# Tuning a nanobody against the protease Prp

Target, the ribosomal-processing cysteine protease Prp from Faecalicoccus: MIHISIHQTDEDCEITIDGHAQYAEPGKDIVCSAVSTLFDTLMSALQLSSSEVYEYEDPPKARIKRVDEWAGSSIDIFRIGVRGVEAQYPDYVSVSDW

Starting binder, a 122-residue nanobody: QVQLVETGGGLVQAGGSLRLSCAASGNSLRFNVMGWYRQAPGKQRELVAAITDTGITRYADSVQGRFTISRDNAKNAVYLQMNSLTPEDTAVYFCNAILRRRSGERRIERYWGQGTQVTVSS

Co-folded model of the target and the binder:
């Protein structure tokens, strides 16, 4: 199961993606691919923000400081995307937004 | 060691134009995003314009329609054409570049130029 955590504070946001969907074998897992694509798209969009963005591996993690309007909108699109994947594959994806 | 070198700043009358240039020296890295920030005395540094290596652009509302960002990926250079300048555009303009690595401990690296002064007189 993939656990996606979105933690928003006053001006900052932290996103962590942990685990594996185990929907199919590696290389054929459309659920893992969907989440990974949404996260990589978010990280690319954040490069256009004035926010400070830090990206880590193992597990994939982003810290966004001084979230500007562009970054906030980009994070909202990510929320919409991962909630859509969760709704379609509820046994394989869990989103915690807090 | 990457160094960003800005050129093209100076003094211009209101309504005039300037073109800023910034080129990376020291290596041949292709940056994911290049852009321009500015800082007026007593104000925070603010984004002016940014452009991805695929040509997607973003502009601050205050410069939309007056400023145009472009880049030359082969030269690792970014340009800012500034038209219809007003005294409110007076600031130090900083070149910015961002590299997102495929892997590593710090995947996002930001580089800054030393800045070039733009002064718009009425």
């Amino acid at each position: 199961m993939i656990h996606i955590s979105i933690h928003q504070t006053d001006e900052d946001c932290e996103i962590t993606i942990d685990g594996h969907a185990q929907y199919a074998e590696p290389g054929k897992d459309i659920v893992c691919s969907a989440v990974s694509t949404l996260f990589d798209t978010l990280m690319s969009a954040l490069q256009l923000s004035s926010s400070e963005v830090y990206e880590y591996e193992d597990p994939p993690k982003a810290r966004i400081k001084r979230v500007d309007e562009w970054a906030g909108s980009s994070i909202d699109i990510f929320r919409i995307g991962v909630r859509g994947v969760e709704a379609q594959y509820p046994d394989y994806v869990s989103v915690s937004d807090w | 060691q990457v160094q960003l070198v800005e050129t093209g700043g100076g003094l211009v009358q209101a309504g005039g134009s300037l073109r800023l240039s910034c080129a990376a020296s020291g290596n041949s890295l292709r940056f994911n995003v290049m852009g321009w920030y500015r800082q007026a005395p007593g104000k925070q540094r603010e984004l002016v314009a940014a452009i991805t290596d695929t040509g997607i652009t973003r502009y601050a509302d205050s410069v939309q329609g007056r400023f145009t960002i472009s880049r030359d990926n082969a030269k690792n250079a970014v340009y800012l054409q500034m038209n219809s300048l007003t005294p409110e555009d007076t600031a130090v303009y900083f070149c910015n570049a961002i590299l997102r690595r495929r892997s590593g401990e710090r995947r996002i690296e930001r580089y800054w130029g030393q800045g070039t002064q733009v002064t718009v007189s009425s």

The target site has a helical part, including D40, M43, S44, Q47, L48 and W70, and a strand running from E52 to Y56. Loop residues S49 to S51, E57 and D68 complete a largely acidic surface with hydrophobic patches. The nanobody's CDR1 meets target Q47, its CDR2 covers L48, and its CDR3 reaches from the helix to the strand.

Residues are numbered sequentially along each chain, without an antibody numbering scheme. Every change is made in the binder and judged against the running best, initially the starting design. All structures here are modelled, and all effects on binding are computed rather than measured.

## Step 1: I108W

I108 in CDR3 rests against target V53 and E55. What should I108W do to target engagement?

Result: Much weaker engagement is predicted, and I108 stays. The variant has no reliable modelled placement on the target. Tryptophan may be too bulky for the space beside the strand.

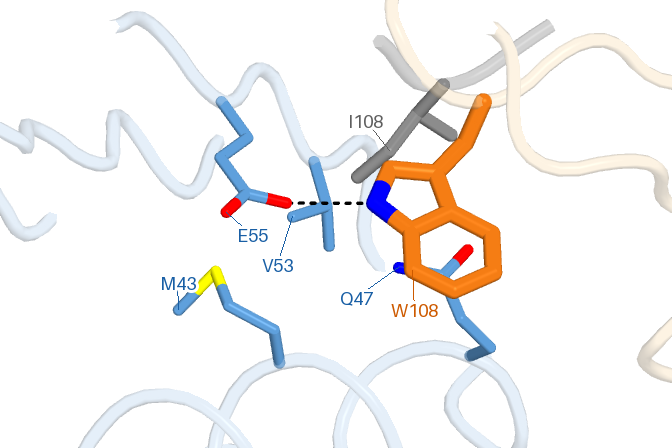
I108W is shown with the old side chain in gray, the new one in orange, and target M43, Q47, V53 and E55 in blue. The close-ups each come from a single predicted structure, whose polar contacts are dashed; the discussion ignores those that don't recur across predictions.

## Step 2: R58H/G104K

R58 in CDR2 lies against target L48 and W70, hydrogen-bonds to the L48 backbone and forms a salt bridge with D68. In CDR3, the G104 backbone hydrogen-bonds to target E57. Is binding better after R58H/G104K, or not?

Result: It is predicted to be far worse, so neither change is kept. No dependable complex emerges. Histidine lacks arginine's reach and is usually uncharged, while lysine lacks glycine's backbone freedom. Either could be responsible.

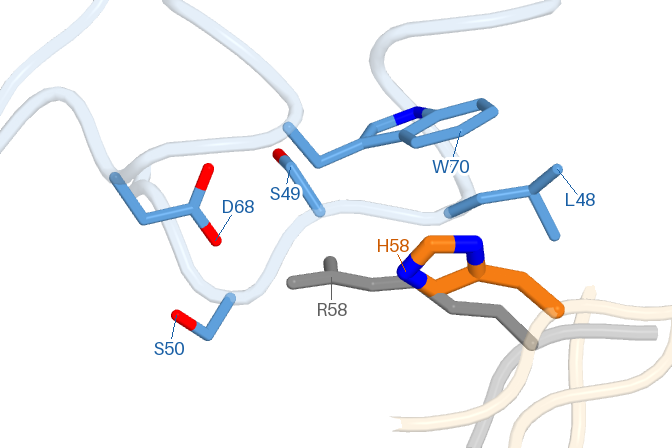
R58H appears beside target L48, S49, S50, D68 and W70.

## Step 3: S103T/E105K

In CDR3, S103 grazes target E57, and E105 grazes target E55 and Y56. Is S103T/E105K neutral as far as binding goes?

Result: Yes, it is computed to be about neutral, and the running best stands. Both new residues keep the same faint contacts. A positive charge might seem suited to this acidic surface, but K105 probably engages it too little to matter.

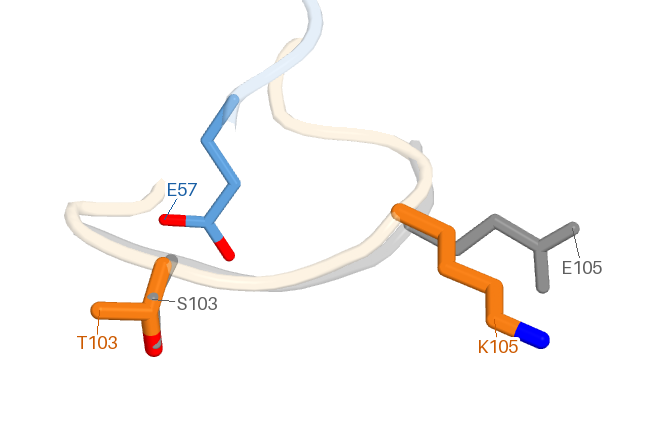
S103T/E105K is drawn with target E57.

## Step 4: S103P/E105P

The same CDR3 residues, at the fringe of target E55, Y56 and E57, become prolines. What consequence does S103P/E105P have for binding?

Result: Predicted binding becomes weaker, and the pair is dropped. P103 makes no lasting contact, and P105 only brushes target E57. Proline restricts the backbone and removes an amide hydrogen, so one or both changes may distort the loop.

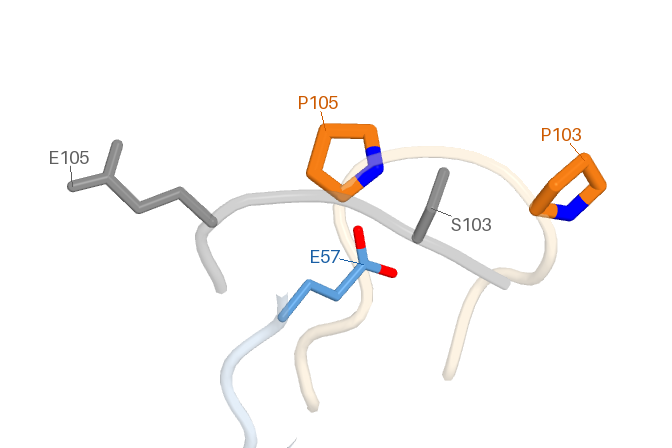
S103P/E105P is shown near target E57, with the old binder overlaid on the new pose.

## Step 5: G104M

G104 in CDR3 holds target E57 through a backbone hydrogen bond. What do you predict for target engagement after G104M?

Result: Weaker engagement is expected, so glycine stays. M104 loses the bond and finds no stable contact. Binder V33 gains contact with target L48, and binder R102 forms a salt bridge with target E57, but these do not compensate. Glycine probably permits a loop shape that presents the backbone to E57.

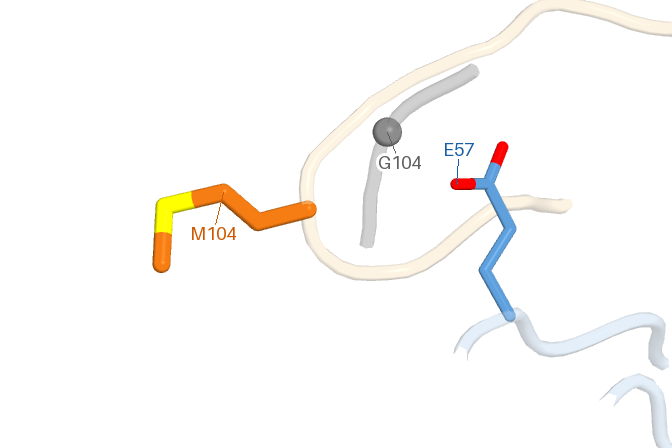
G104M appears with target E57.

## Step 6: V33T

V33 in CDR1 sits against target Q47. Is binding better after V33T, or not?

Result: Better, the prediction says, and V33T enters the running best. T33 keeps the contact with target Q47 and adds a hydrogen bond to it, although binder R110 loses its bond to the target S51 backbone. Threonine is about the size of valine, so it likely fills the same space while offering the glutamine amide a polar partner.

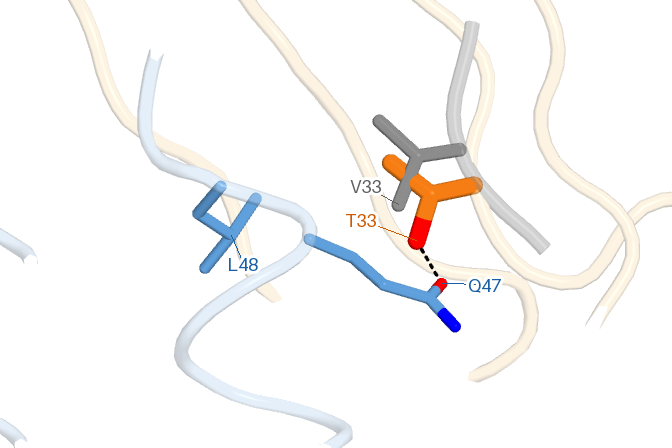
V33T is shown beside target Q47 and L48.

## Step 7: R58K/G104P

R58 in CDR2 engages target L48, W70 and D68, while G104 in CDR3 bonds to target E57. Is R58K/G104P neutral for binding?

Result: No, it is predicted to be highly detrimental and is discarded. K58 still lies against target L48 and W70 but makes neither the hydrogen bond nor the salt bridge. P104 merely skims target E57. Keeping the positive charge does not preserve arginine's bonds here, though the damage cannot be assigned to one change.

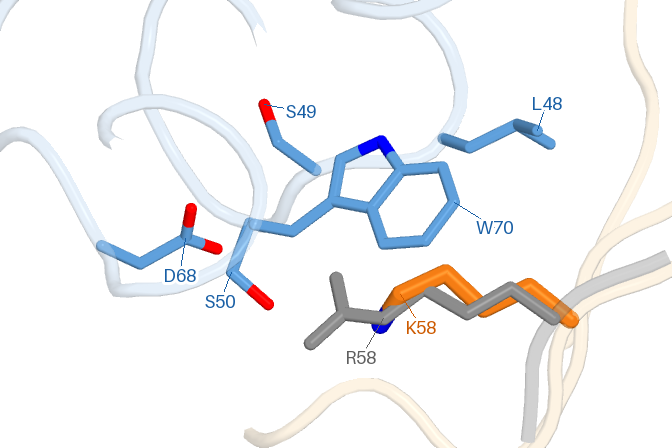
R58K is drawn among target L48, S49, S50, D68 and W70.

## Step 8: A50L

A50 in CDR2 makes only glancing contact with target L48. What consequence does A50L have for binding?

Result: Modelled binding becomes weaker, and A50 stays. L50 does press against target L48, so the contacts alone do not explain the loss. The larger side chain may crowd its neighbours.

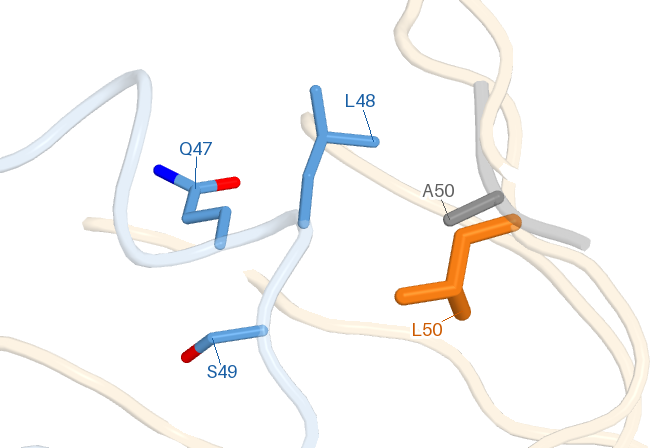
A50L appears with target Q47, L48 and S49.

## Step 9: S103T

S103 in CDR3, lightly touching target E57, now changes alone. What should S103T do to target engagement?

Result: Essentially no change is predicted, and serine stays. T103 touches target E57 just as lightly, suggesting that its extra methyl group finds little to do.

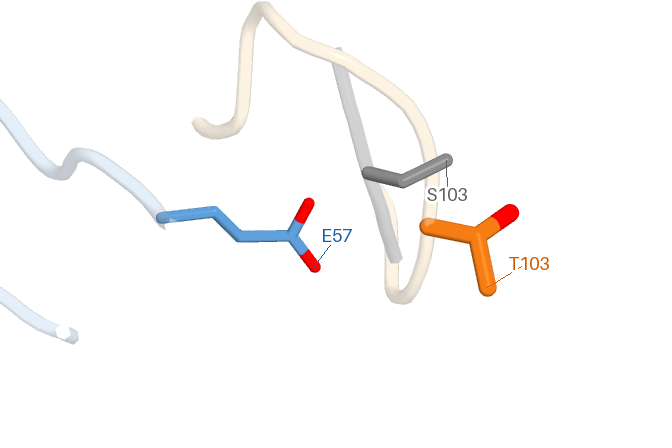
S103T is shown with target E57.

## Step 10: N32R/I51L

N32 in CDR1 brushes target Q47, and I51 in CDR2 brushes target L48. Is binding better after N32R/I51L, or not?

Result: Computed binding is far worse, and the pair is rejected. The binder's placement is too uncertain for contacts to explain why. Both positions adjoin interface residues, so either change might disturb how a loop is held.

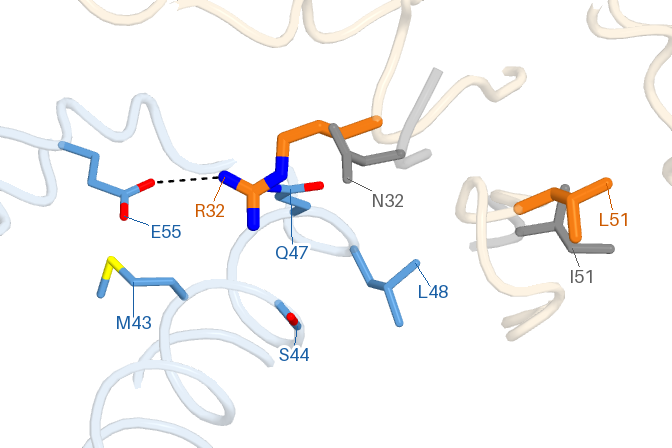
N32R/I51L is drawn with target M43, S44, Q47, L48 and E55.

## Step 11: R58V

R58 in CDR2 lies across target L48 and W70 while bonding to D68 and the L48 backbone. Is R58V a neutral change for binding?

Result: No, the predicted harm is large, and R58 stays. No trustworthy bound arrangement is found. This single change shows that the position matters in its own right, probably because a short hydrophobic side chain supplies neither arginine's reach nor its polar bonds.

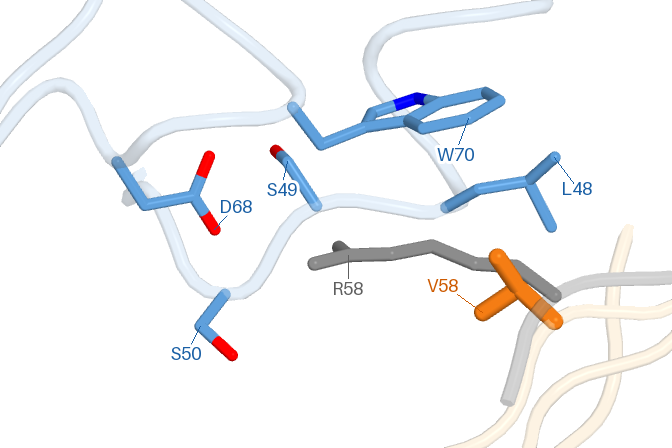
R58V appears beside target L48, S49, S50, D68 and W70.

## Step 12: R58L/R107Y

R58 in CDR2 contacts target L48, W70 and D68. R107 in CDR3 rests on target E55 and forms a salt bridge with it. What does R58L/R107Y do to binding?

Result: Binding is expected to become much weaker, so both arginines stay. The modelled complex is unreliable. Neither replacement can form a salt bridge, a plausible cause, but the effect of R107Y cannot be separated from that of R58L.

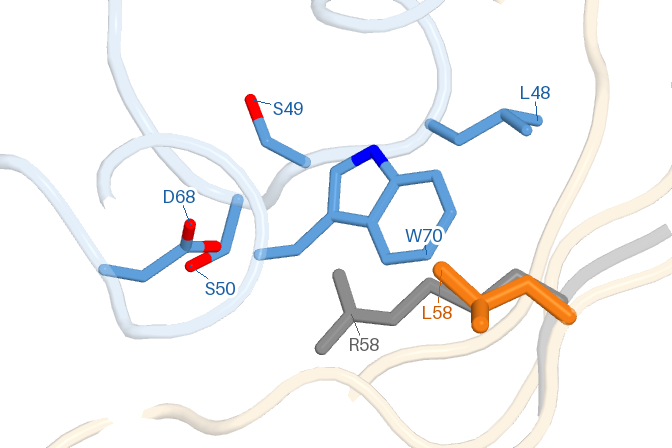
R58L is shown with target L48, S49, S50, D68 and W70.

## Step 13: T33L

T33 in CDR1 both touches and hydrogen-bonds to target Q47. What do you predict for target engagement after T33L?

Result: Far weaker engagement is computed, and T33 stays. L33 contacts target Q47 and L48 but cannot make the hydrogen bond. Valine also lacks that bond and fares less badly, so leucine's size or shape probably adds to the cost.

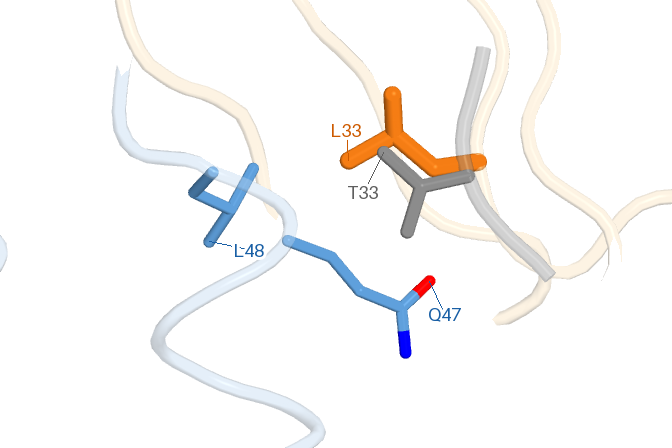
T33L is drawn beside target Q47 and L48.

## Step 14: R102K

R102 in CDR3 has only marginal contact with target E57. Is binding better after R102K, or not?

Result: Not better; predicted binding is about unchanged, and R102 stays. K102 remains at the edge of target E57, where the choice between two positive side chains seems unimportant.

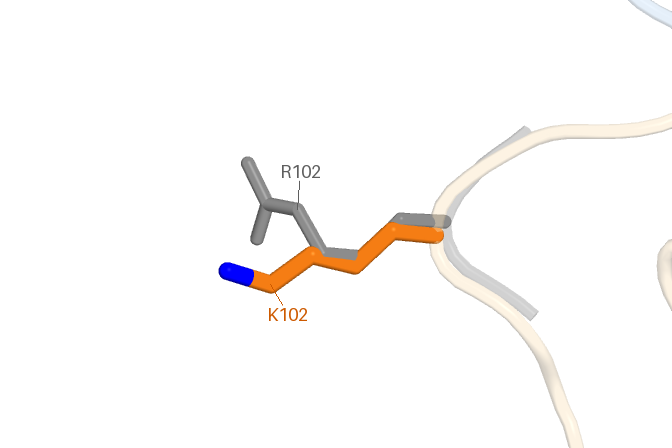
R102K is shown with no target residue near enough to draw.

## Step 15: T52L

T52 in CDR2 leans on target L48. Is T52L neutral as far as binding goes?

Result: No, it is predicted to be beneficial, and T52L joins V33T in the running best. L52 has the same partner, target L48. With no new partner to explain the gain, the likely reason is that leucine matches this hydrophobic side chain better than the smaller, polar threonine.

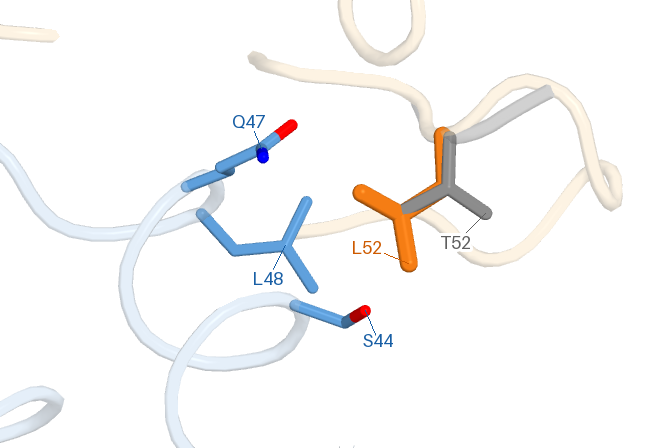
T52L appears with target S44, Q47 and L48.

## Step 16: L52F

L52 in CDR2 now sits against target L48. What consequence does L52F have for binding?

Result: Modelled binding becomes much weaker, and L52 stays. F52 reaches target S44 as well as L48, and contacts shift elsewhere. Binder E105 meets target Y56, and binder R110 bonds to the backbone at target Q47 and S49. However, binder T33 and A50 lose their close fit against target Q47 and L48 respectively, and binder R58 loses its salt bridge to target D68. The ring probably pushes the interface out of alignment.

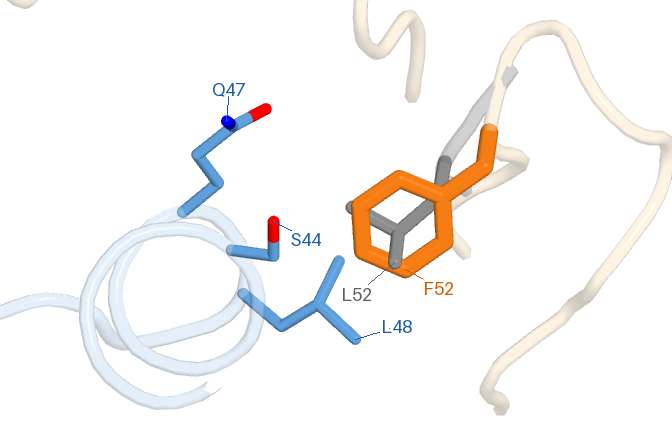
L52F is drawn with target S44, Q47 and L48.

## Step 17: R106E/R107K

In CDR3, R106 has no consistent target partner, while R107 lies against target E55 and forms a salt bridge with it. What should R106E/R107K do to target engagement?

Result: Stronger engagement is predicted, and both changes enter the running best. E106 settles against target Y56. K107 keeps the contact and salt bridge with target E55 and adds a backbone-to-backbone hydrogen bond with it, while binder I108 loses contact with target V53. The loop may now align better with the strand, but neither change can be credited alone.

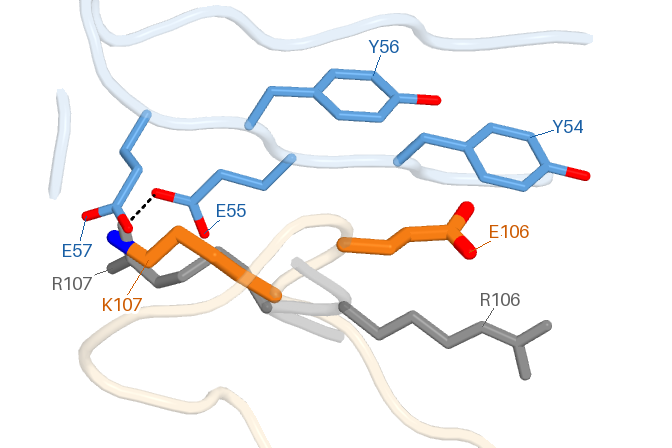
R106E/R107K is shown along target Y54, E55, Y56 and E57.

## The design with V33T/T52L/R106E/R107K

The best design overall carries these four changes. Its interface is modelled with confidence, and it is predicted to bind far better than the starting nanobody.

Final sequence: QVQLVETGGGLVQAGGSLRLSCAASGNSLRFNTMGWYRQAPGKQRELVAAILDTGITRYADSVQGRFTISRDNAKNAVYLQMNSLTPEDTAVYFCNAILRRRSGEEKIERYWGQGTQVTVSS

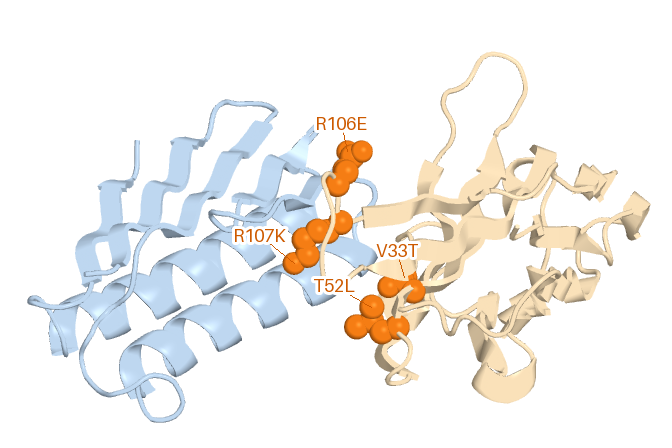
The whole final complex shows the target in pale blue, the binder in pale orange, and the side chains that differ from the start as orange spheres.

## What this target wants from a binder

Around target Q47 and L48, the predictions favor closely matched size and polarity. In the binder, that means a small hydrogen-bonding threonine at 33, a small alanine at 50 and a medium-sized hydrophobic leucine at 52. They also favor arginine at 58, which links target L48, W70 and D68. Every variant lacking it fares far worse, although only R58V tests it alone.

Along the strand, the predictions favor binder G104 bonding to target E57, the E106/K107 pair facing target Y56 and E55, and I108 against target Y54 and E55. Other modelled contacts remain untested: binder R100 with target D40, M43 and E55, binder I98 with target Q47, and framework L47 with target S49 and S50. The peripheral binder positions 102, 103 and 105 tolerate the polar replacements tried, without benefit.

The predictions argue against leucine at binder positions 33 or 50, aromatic bulk at 52 or 108, replacing G104, and the pairs S103P/E105P and N32R/I51L. They favor side chains that suit the available space and preserve the main polar bonds over those that simply touch more of the target.